# Tuning an antibody against the nitrite reductase small subunit

The target is the nitrite reductase small subunit from Bacteroidota.

Target sequence: MQTTINSGEATRDVQSPAMKWLAACRVEDVPGDGGACVLLGGEQIAIFYFSRRDQWYATENRCPHKQQMVLSRGMTGSAGPDSEPKVACPFHKKTFSLRTGECLSGEDYRVRTYPVKVKNGKVYIGFPW

Starting antibody Fv, with heavy (HC) and light (LC) chains each numbered sequentially: VH: QVQLQQSGPELVRPGASVKMSCKASGYTFTSYDIHWVKQRPGQALEWIGMIYVRYEFRTLNQKFRGKATLNVDKSSNTAYMQLSSLTSEDSAVYYCARFGLKKSYWGQGTTLTVSS VL: DIQMTQSPASLSASVGETVTITCRASENINDYLTWYQQKQGKSPQLLVYNAANLAEGVPSRFSGSGSGTQFSLKINSLQPEDFGGYFCQHYEPITTTFGGGTKLEVK

The two are predicted to dock like this:
């Protein structure tokens, strides 16, 4: 991907050569406005789709509060004053940003997030090399 | 309280290398990225790159490939940036930062002067 | 590969005036734009997150707006402490991009 977008300057994809893009699933495998879990590279990855904005997010499936593999089952939303796409862990309602992984409910927890690309009906997850 | 404490000012000669540090405290170091940013006097901020501490995954701005090297020492909660083959164009303030949604945390900056 | 174009690069205004600074993204970034203030010799301070939400402690004379590719920061009734640098930022999981900055100077 080497196309200049709008700036009049040449722009390039700044992604690291150490990034690997792995096909995780088809777009149809993730519920609209919900999540699914895949095993990818030995890791449980939660994938979320927000249908109104056509936006995709990926995190580790592990909730860091109690180390449970449950985030793909969490309640998602982007409503509220901050408009941040988020998921609430089903057990203790710890809420995490799907963009940054930060805990939005005030604690110093973070979930690992992963870049997502969708191409030709498939969902790809960017893994650190 | 989250803090990023950067190493002191550096005066170096052209062609040399310099290594500056960014010590993190007040949070779990391995859970967040550390970003590095350049700002020449009176100029815009330039993103240099980032390191995701847990896996030491790195992304660099193309402009800084071959110029900057990012590392961490997890045992001391410290991020490092090395700049090589210094020229006068590298004279700037360099910040480390941890970006977030509602808050971002910036170091105080390290001033680098490259002078004959 | 997203580029942020900020304008104007510099701006002179008097206390009490209202000013507007803009950022344009090269592609849709939804509302994921952050505004910072930077006083001379200081680290940047976050003013607005997700285009329109004021950070804690930021005076209500600041407001952000926009979505998609077009964003604005407005400062109503400028105060002496508002002069300085302003810039926008968009970041993604592995990259970040800054606007070119605006110097707001007293006339």
């Amino acid at each position: 991907m080497q196309t200049t977008i709008n700036s009049g300057e040449a722009t390039r994809d700044v992604q690291s050569p150490a990034m690997k893009w792995l096909a995780a699933c088809r777009v149809e495998d993730v519920p609209g406005d919900g999540g699914a879990c895949v095993l990818l590279g030995g890791e449980q990855i939660a994938i979320f789709y927000f249908s109104r904005r056509d936006q995709w997010y990926a995190t580790e499936n592990r909730c860091p509060h109690k180390q449970q593999m449950v985030l793909s089952r969490g309640m998602t939303g982007s409503a509220g004053p901050d408009s941040e796409p988020k998921v609430a862990c089903p057990f203790h309602k710890k809420t995490f940003s799907l963009r940054t992984g930060e805990c939005l409910s005030g604690e110093d927890y973070r979930v690992r997030t992963y870049p997502v690309k969708v191409k030709n009906g498939k969902v790809y997850i960017g893994f650190p090399w | 309280q989250v803090q990023l404490q950067q190493s002191g000012p550096e005066l170096v000669r052209p062609g040399a290398s310099v290594k500056m540090s960014c010590k993190a405290s007040g949070y779990t170091f391995t859970s967040y990225d550390i970003h590095w940013v350049k700002q020449r006097p009176g100029q815009a901020l330039e993103w240099i790159g980032m390191i995701y501490v847990r896996y030491e995954f790195r992304t660099l701005n193309q402009k800084f490939r071959g110029k900057a090297t990012l590392n961490v020492d997890k045992s001391s909660n410290t991020a490092y940036m090395q700049l090589s083959s210094l020229t006068s164009e590298d004279s700037a303030v360099y910040y480390c930062a941890r970006f977030g949604l509602k808050k971002s945390y910036w170091g105080q900056g390290t001033t680098l002067t490259v002078s004959s | 590969d997203i580029q942020m174009t900020q304008s104007p690069a510099s701006l002179s205004a008097s206390v009490g005036e209202t000013v507007t600074i803009t950022c344009r993204a090269s592609e849709n970034i939804n509302d994921y734009l952050t505004w910072y203030q930077q006083k001379q010799g200081k680290s940047p301070q976050l003013l607005v997150y997700n285009a329109a939400n004021l950070a804690e402690g930021v005076p209500s004379r600041f407001s952000g707006s926009g979505s998609g590719t077009q964003f604005s920061l407005k400062i109503n009734s400028l105060q002496p402490e508002d002069f300085g640098g302003y810039f926008c930022q968009h970041y993604e999981p592995i990259t970040t991009t800054f606007g070119g900055g605006t110097k707001l100077e007293v006339k």

Every structure and outcome here comes from prediction, and no binding was measured.

## Mutant 1

What happens when the starting design, our first incumbent, takes HC Arg58 to Gln, HC Gly100 to His and LC Ile94 to Ser?

Result: It ranks far worse and is dropped. LC Ile94, in CDR-L3, rested against Met19 (residues without HC or LC are the target's), while HC Arg58 and HC Gly100 only grazed Ser16 and Glu102. Serine offers less hydrophobic surface and histidine needs more room, but with no reliable pose for the mutant, the cause stays open.

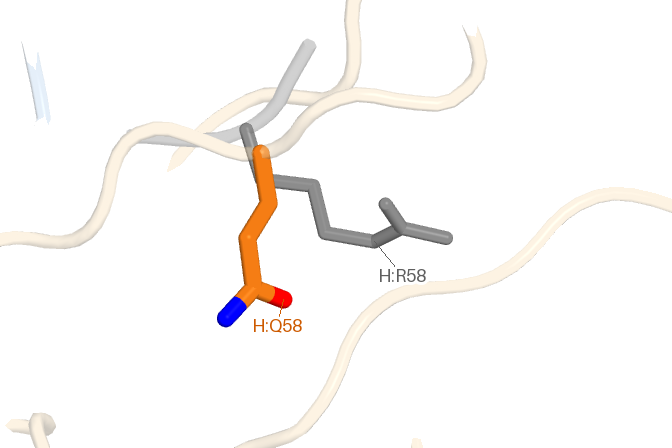
HC Arg58 to Gln, with no target residue near enough to draw; close-ups show old side chains gray, new ones orange and target residues blue. These views use one predicted model apiece and draw its polar contacts as dashes; only those that persist from model to model count as bonds in the text.

## Mutant 2

How do HC Tyr52 to Phe in CDR-H2 and LC Asn53 to Ser in CDR-L2 fare?

Result: The mutant is a poorer predicted binder, so the incumbent stays. HC Tyr52 lay against Arg112, and LC Asn53 against Asp82. Losing a hydroxyl or shortening a side chain could loosen these contacts, though the new pose is too uncertain to tell.

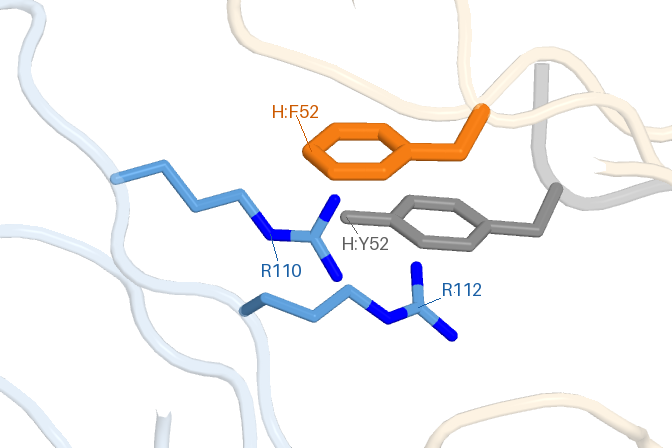
HC Tyr52 to Phe, beside Arg110 and Arg112.

## Mutant 3

What follows from LC Glu27 to Leu, LC Tyr32 to Leu and LC Pro93 to Phe?

Result: This mutant ranks far worse and is set aside. LC Tyr32, in CDR-L1, hydrogen-bonded to Arg53 and Tyr57 and leaned on Pro85 and Arg99. Leucine cannot make those hydrogen bonds. LC Glu27 had no lasting contact, and LC Pro93 brushed Arg99 and Thr113, though proline may also shape its loop. No dependable pose emerges to separate these effects.

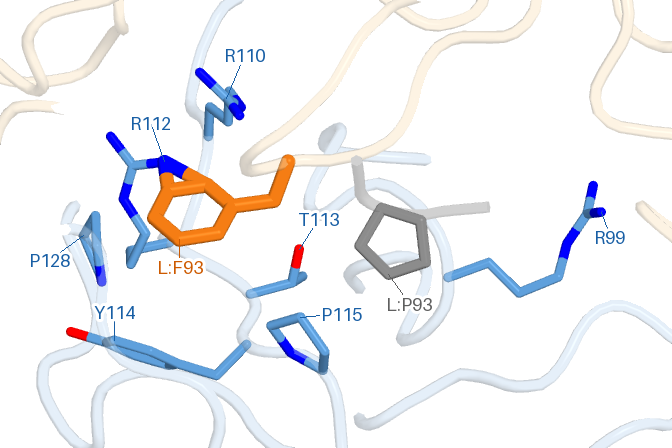
LC Pro93 to Phe, with Arg99, Arg112, Thr113, Tyr114 and Pro115 among the residues drawn.

## Mutant 4

Where do HC Asp33 to Asn, HC Tyr52 to Arg and LC Thr95 to Val leave the design?

Result: It is predicted to bind far more weakly, and the incumbent holds. HC Asp33 lay at the edge of Arg110 and HC Tyr52 against Arg112, while LC Thr95 made no consistent contact. Removing a negative charge and adding a positive one near these arginines plausibly causes repulsion, but the mutant cannot be placed with confidence.

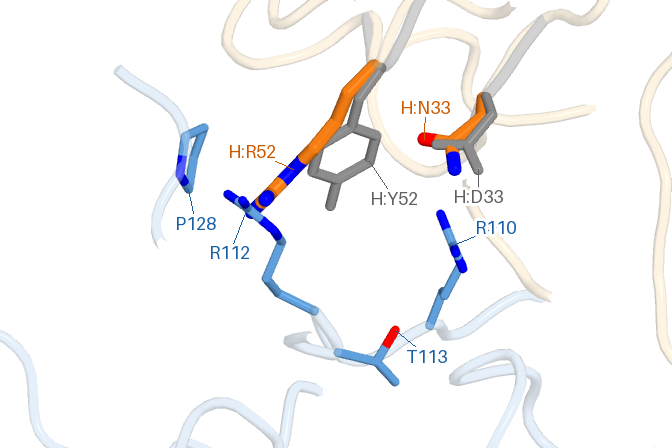
HC Tyr52 to Arg and HC Asp33 to Asn, overlaid on the incumbent's pose near Arg110 and Arg112.

## Mutant 5

How does CDR-H1 respond to HC Tyr27 to Gln and HC Ser31 to Lys?

Result: The pair ranks worse and is discarded. HC Tyr27 skimmed Asp108, and HC Ser31 hydrogen-bonded to Arg110 through its backbone. Lysine keeps that backbone but brings positive charge near an arginine, while losing the tyrosine ring may unsettle the loop. The predicted pose is too unreliable to check either idea.

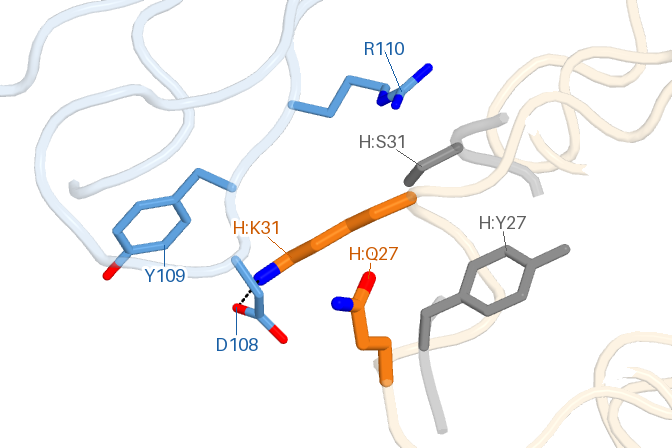
HC Ser31 to Lys and HC Tyr27 to Gln, beside Asp108, Tyr109 and Arg110.

## Mutant 6

What comes of LC Glu27 to Phe, LC Tyr32 to Val and LC Asn50 to Trp?

Result: A far poorer predicted binder emerges, and the incumbent remains. LC Asn50, in CDR-L2, hydrogen-bonded to Glu84, Arg99 and the backbone of Asp82, a polar arrangement that bulky tryptophan is unlikely to reproduce. The ring and hydroxyl of LC Tyr32 also disappear, while LC Glu27 had no regular partner. Without a trustworthy pose, no single mutation can be blamed.

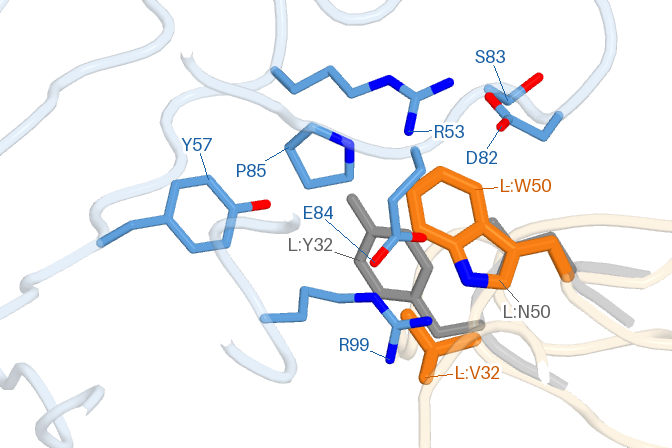
LC Tyr32 to Val and LC Asn50 to Trp, overlaid on the incumbent's pose near Arg53, Tyr57, Asp82, Glu84 and Arg99.

## Mutant 7

What does HC Arg58 to Lys do in CDR-H2?

Result: The ranking is essentially unchanged, so arginine stays. The pose shifts, and a glancing contact with Ser16 gives way to equally faint ones with Pro128 and Trp129. HC Tyr32 gains a hydrogen bond to Asp108, while HC Phe57 leaves Met19. This peripheral position seems to accept either positive side chain.

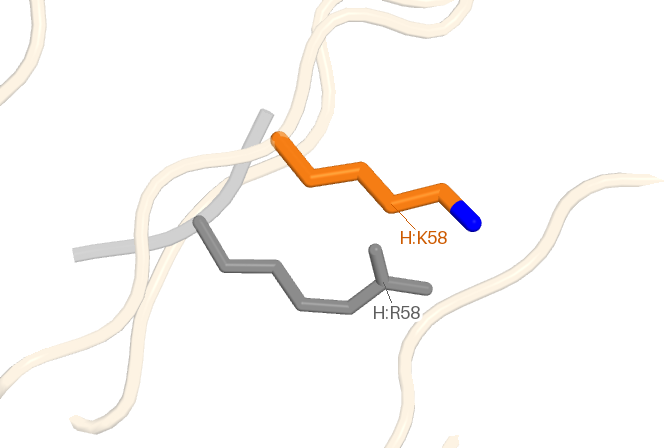
HC Arg58 to Lys, with no target residue close enough to appear.

## Mutant 8

How do HC Arg54 to Glu and HC Phe57 to Thr affect the design?

Result: The mutant ranks better and becomes the incumbent. Where HC Arg54 had no stable partner, glutamate forms a salt bridge with Arg62. HC Thr57 sits against Pro128 and Trp129, whereas phenylalanine met Met19 and Pro128. As the pose shifts, HC Tyr32 reaches Glu102, and LC Pro93 settles against Thr113 and Tyr114. The charge pairing may help, but so may the repositioning.

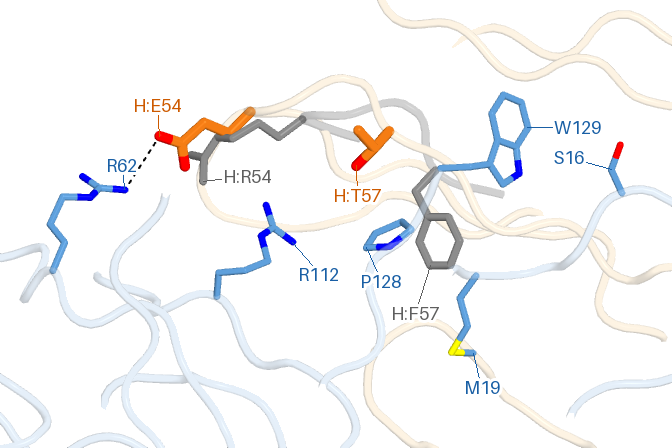
HC Phe57 to Thr and HC Arg54 to Glu, with Met19, Arg62, Pro128 and Trp129 nearby.

## Mutant 9

What is the effect of HC Leu101 to Arg in CDR-H3?

Result: Predicted binding is weaker, so leucine is kept. Arginine preserves the contact with Glu84 and the backbone hydrogen bond to Glu102, adding a salt bridge with Asp82 and contact with Thr100. Yet the pose moves. HC Tyr55 gains a hydrogen bond to Arg62, but LC Asn50 loses its bond to Glu84, HC Tyr32 leaves Glu102, and HC Thr57 leaves Trp129. Accommodating the longer side chain apparently costs more than it returns.

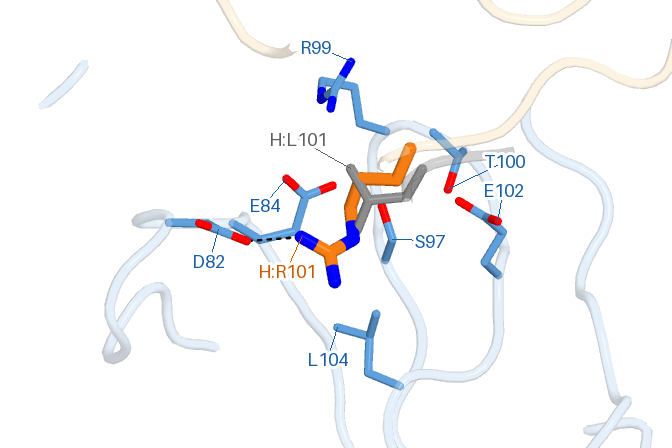
HC Leu101 to Arg, among Asp82, Glu84, Thr100 and Glu102.

## Mutant 10

What about HC Asp33 to Asn, this time alone?

Result: It ranks worse, and aspartate stays. In the incumbent, this CDR-H1 residue forms salt bridges with Arg110 and Arg112, whereas neutral asparagine only grazes Arg110. HC Tyr32 also trades Glu102 for a hydrogen bond to Asp108, and LC Asn30 loses its bond to Gln55. Since aspartate and asparagine are so alike in size, charge is the likely difference.

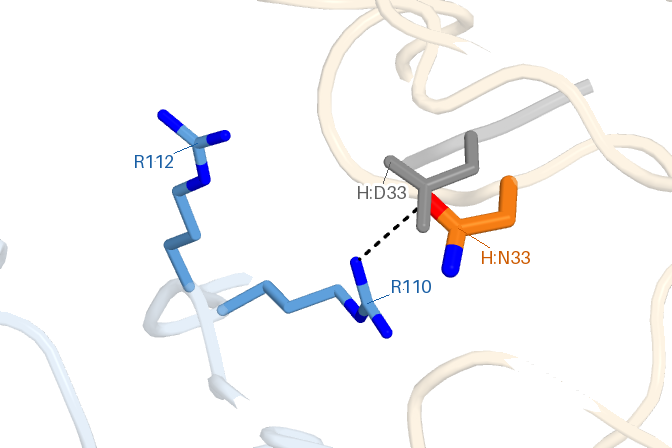
HC Asp33 to Asn, facing Arg110 and Arg112.

## Mutant 11

How does LC Ile94 to Met fare in CDR-L3?

Result: The mutant is predicted to bind more tightly and takes over as incumbent. Isoleucine touched Met19, Pro115 and Pro128, and methionine keeps these while reaching Tyr114. Its longer, flexible side chain probably fits this hydrophobic patch more fully. The accompanying shift in pose brings hydrogen bonds from HC Thr57 to Arg112 and from LC Tyr49 to Asp82.

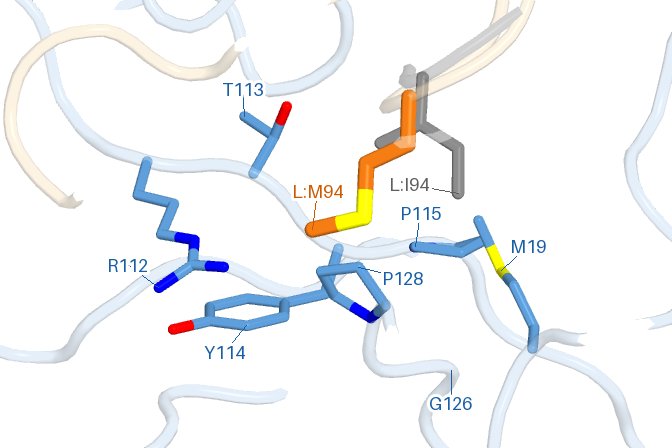
LC Ile94 to Met, with Met19, Tyr114, Pro115 and Pro128 around it.

## Mutant 12

What happens with HC Ser31 to Asp and HC Gly100 to Leu?

Result: This is a poorer predicted binder, and neither mutation is kept. HC Ser31 hydrogen-bonded to the backbone of Asp108, but aspartate makes only faint contact with Asp108 and Arg110. HC Leu100 presses against Glu102, which glycine hardly reached. The pose shifts, HC Thr28 loses its hydrogen bonds to Asp108, and HC Tyr32 leaves Glu102. Either repulsion from Asp108 or the added bulk could be displacing CDR-H1.

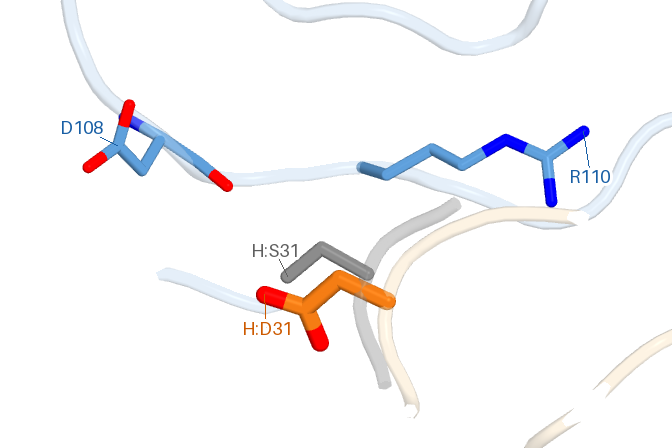
HC Ser31 to Asp, beside Asp108 and Arg110.

## Mutant 13

What do HC Glu54 to Arg, HC Thr57 to Phe and LC Tyr91 to Gln do together?

Result: The mutant ranks far better and is the new incumbent. The HC mutations restore the starting residues, and the local contacts do not explain the gain. HC Arg54 replaces the salt bridge to Arg62 with a like charge. HC Phe57 rests on Pro128, giving up threonine's hydrogen bond to Arg112. LC Gln91, in CDR-L3, loses tyrosine's contact with Thr100 and finds no lasting substitute.

The shifted pose may matter more. HC Asp33 gains a salt bridge with Arg112, the LC Pro93 backbone hydrogen-bonds to that same arginine, and HC Tyr32 bonds to Asp108. Meanwhile HC Tyr32 leaves Glu102 and HC Tyr55 leaves Arg112. The smaller LC Gln91 might permit this seating, but it is not tested alone.

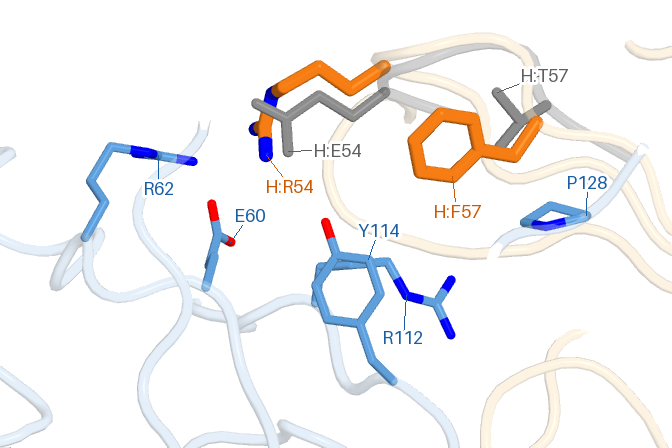
HC Thr57 to Phe and HC Glu54 to Arg, near Glu60, Arg62, Arg112, Tyr114 and Pro128.

## Mutant 14

What follows from HC Thr28 to Val, HC Tyr32 to Asp and LC Tyr32 to Glu?

Result: The combination ranks far worse and is dropped. HC Asp32 and LC Glu32 form salt bridges with Arg110 and Arg99, respectively, which the tyrosines had rested against. However, the hydrogen bonds from HC Thr28 and HC Tyr32 to Asp108 vanish. In the shifted pose, Arg110 loses its links to HC Ser31 and HC Asp33 and bonds to the HC Phe99 backbone. HC Arg98 pairs with Asp108 but also nears the like-charged Arg110. The new charge pairs seem a poor exchange for the established network.

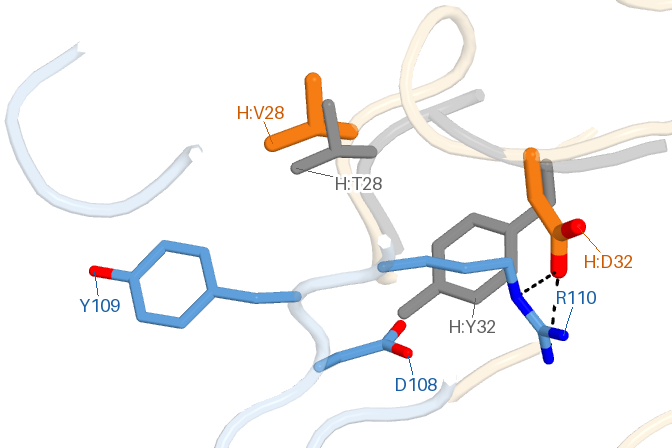
HC Tyr32 to Asp and HC Thr28 to Val, beside Asp108, Tyr109 and Arg110.

## What this target wants from a binder

The best design is mutant 13, which ranks far better than the start and has a confidently predicted interface. It differs from the start only by LC Tyr91 to Gln and LC Ile94 to Met.

Final sequence: VH: QVQLQQSGPELVRPGASVKMSCKASGYTFTSYDIHWVKQRPGQALEWIGMIYVRYEFRTLNQKFRGKATLNVDKSSNTAYMQLSSLTSEDSAVYYCARFGLKKSYWGQGTTLTVSS VL: DIQMTQSPASLSASVGETVTITCRASENINDYLTWYQQKQGKSPQLLVYNAANLAEGVPSRFSGSGSGTQFSLKINSLQPEDFGGYFCQHQEPMTTTFGGGTKLEVK

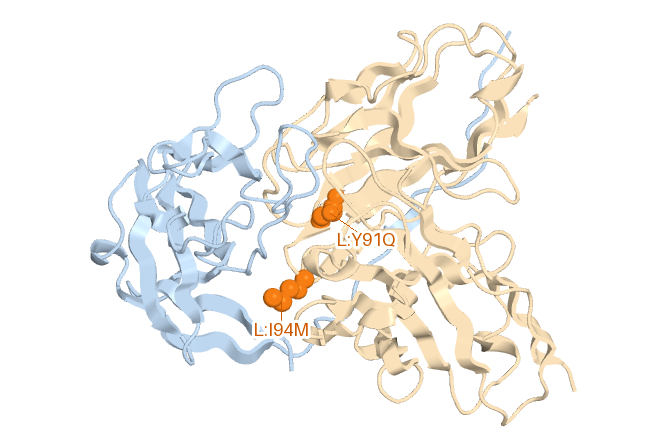
The final complex, target pale blue and binder pale orange, with side chains that differ from the start as orange spheres.

The clearest evidence comes from single mutations. The predictions favor a negative charge at HC Asp33, facing Arg110 and Arg112, and a long, flexible hydrophobic side chain at LC Met94, against Met19, Tyr114, Pro115 and Pro128. Beside Glu84, they prefer HC Leu101 to arginine.

Combined mutations give less certain support for keeping hydrogen-bonding side chains at HC Thr28 and HC Tyr32 near Asp108, and small residues at HC Ser31 and HC Gly100. The same holds for aromatic rings at HC Tyr52 and LC Tyr32, against Arg112 and Arg99, and for compact, polar LC Asn50 among Asp82, Glu84 and Arg99. LC Gln91 is favored in the company of HC Arg54 and HC Phe57.

The predictions argue against neutralizing HC Asp33, stripping away those rings, or adding a salt bridge at the expense of neighboring contacts.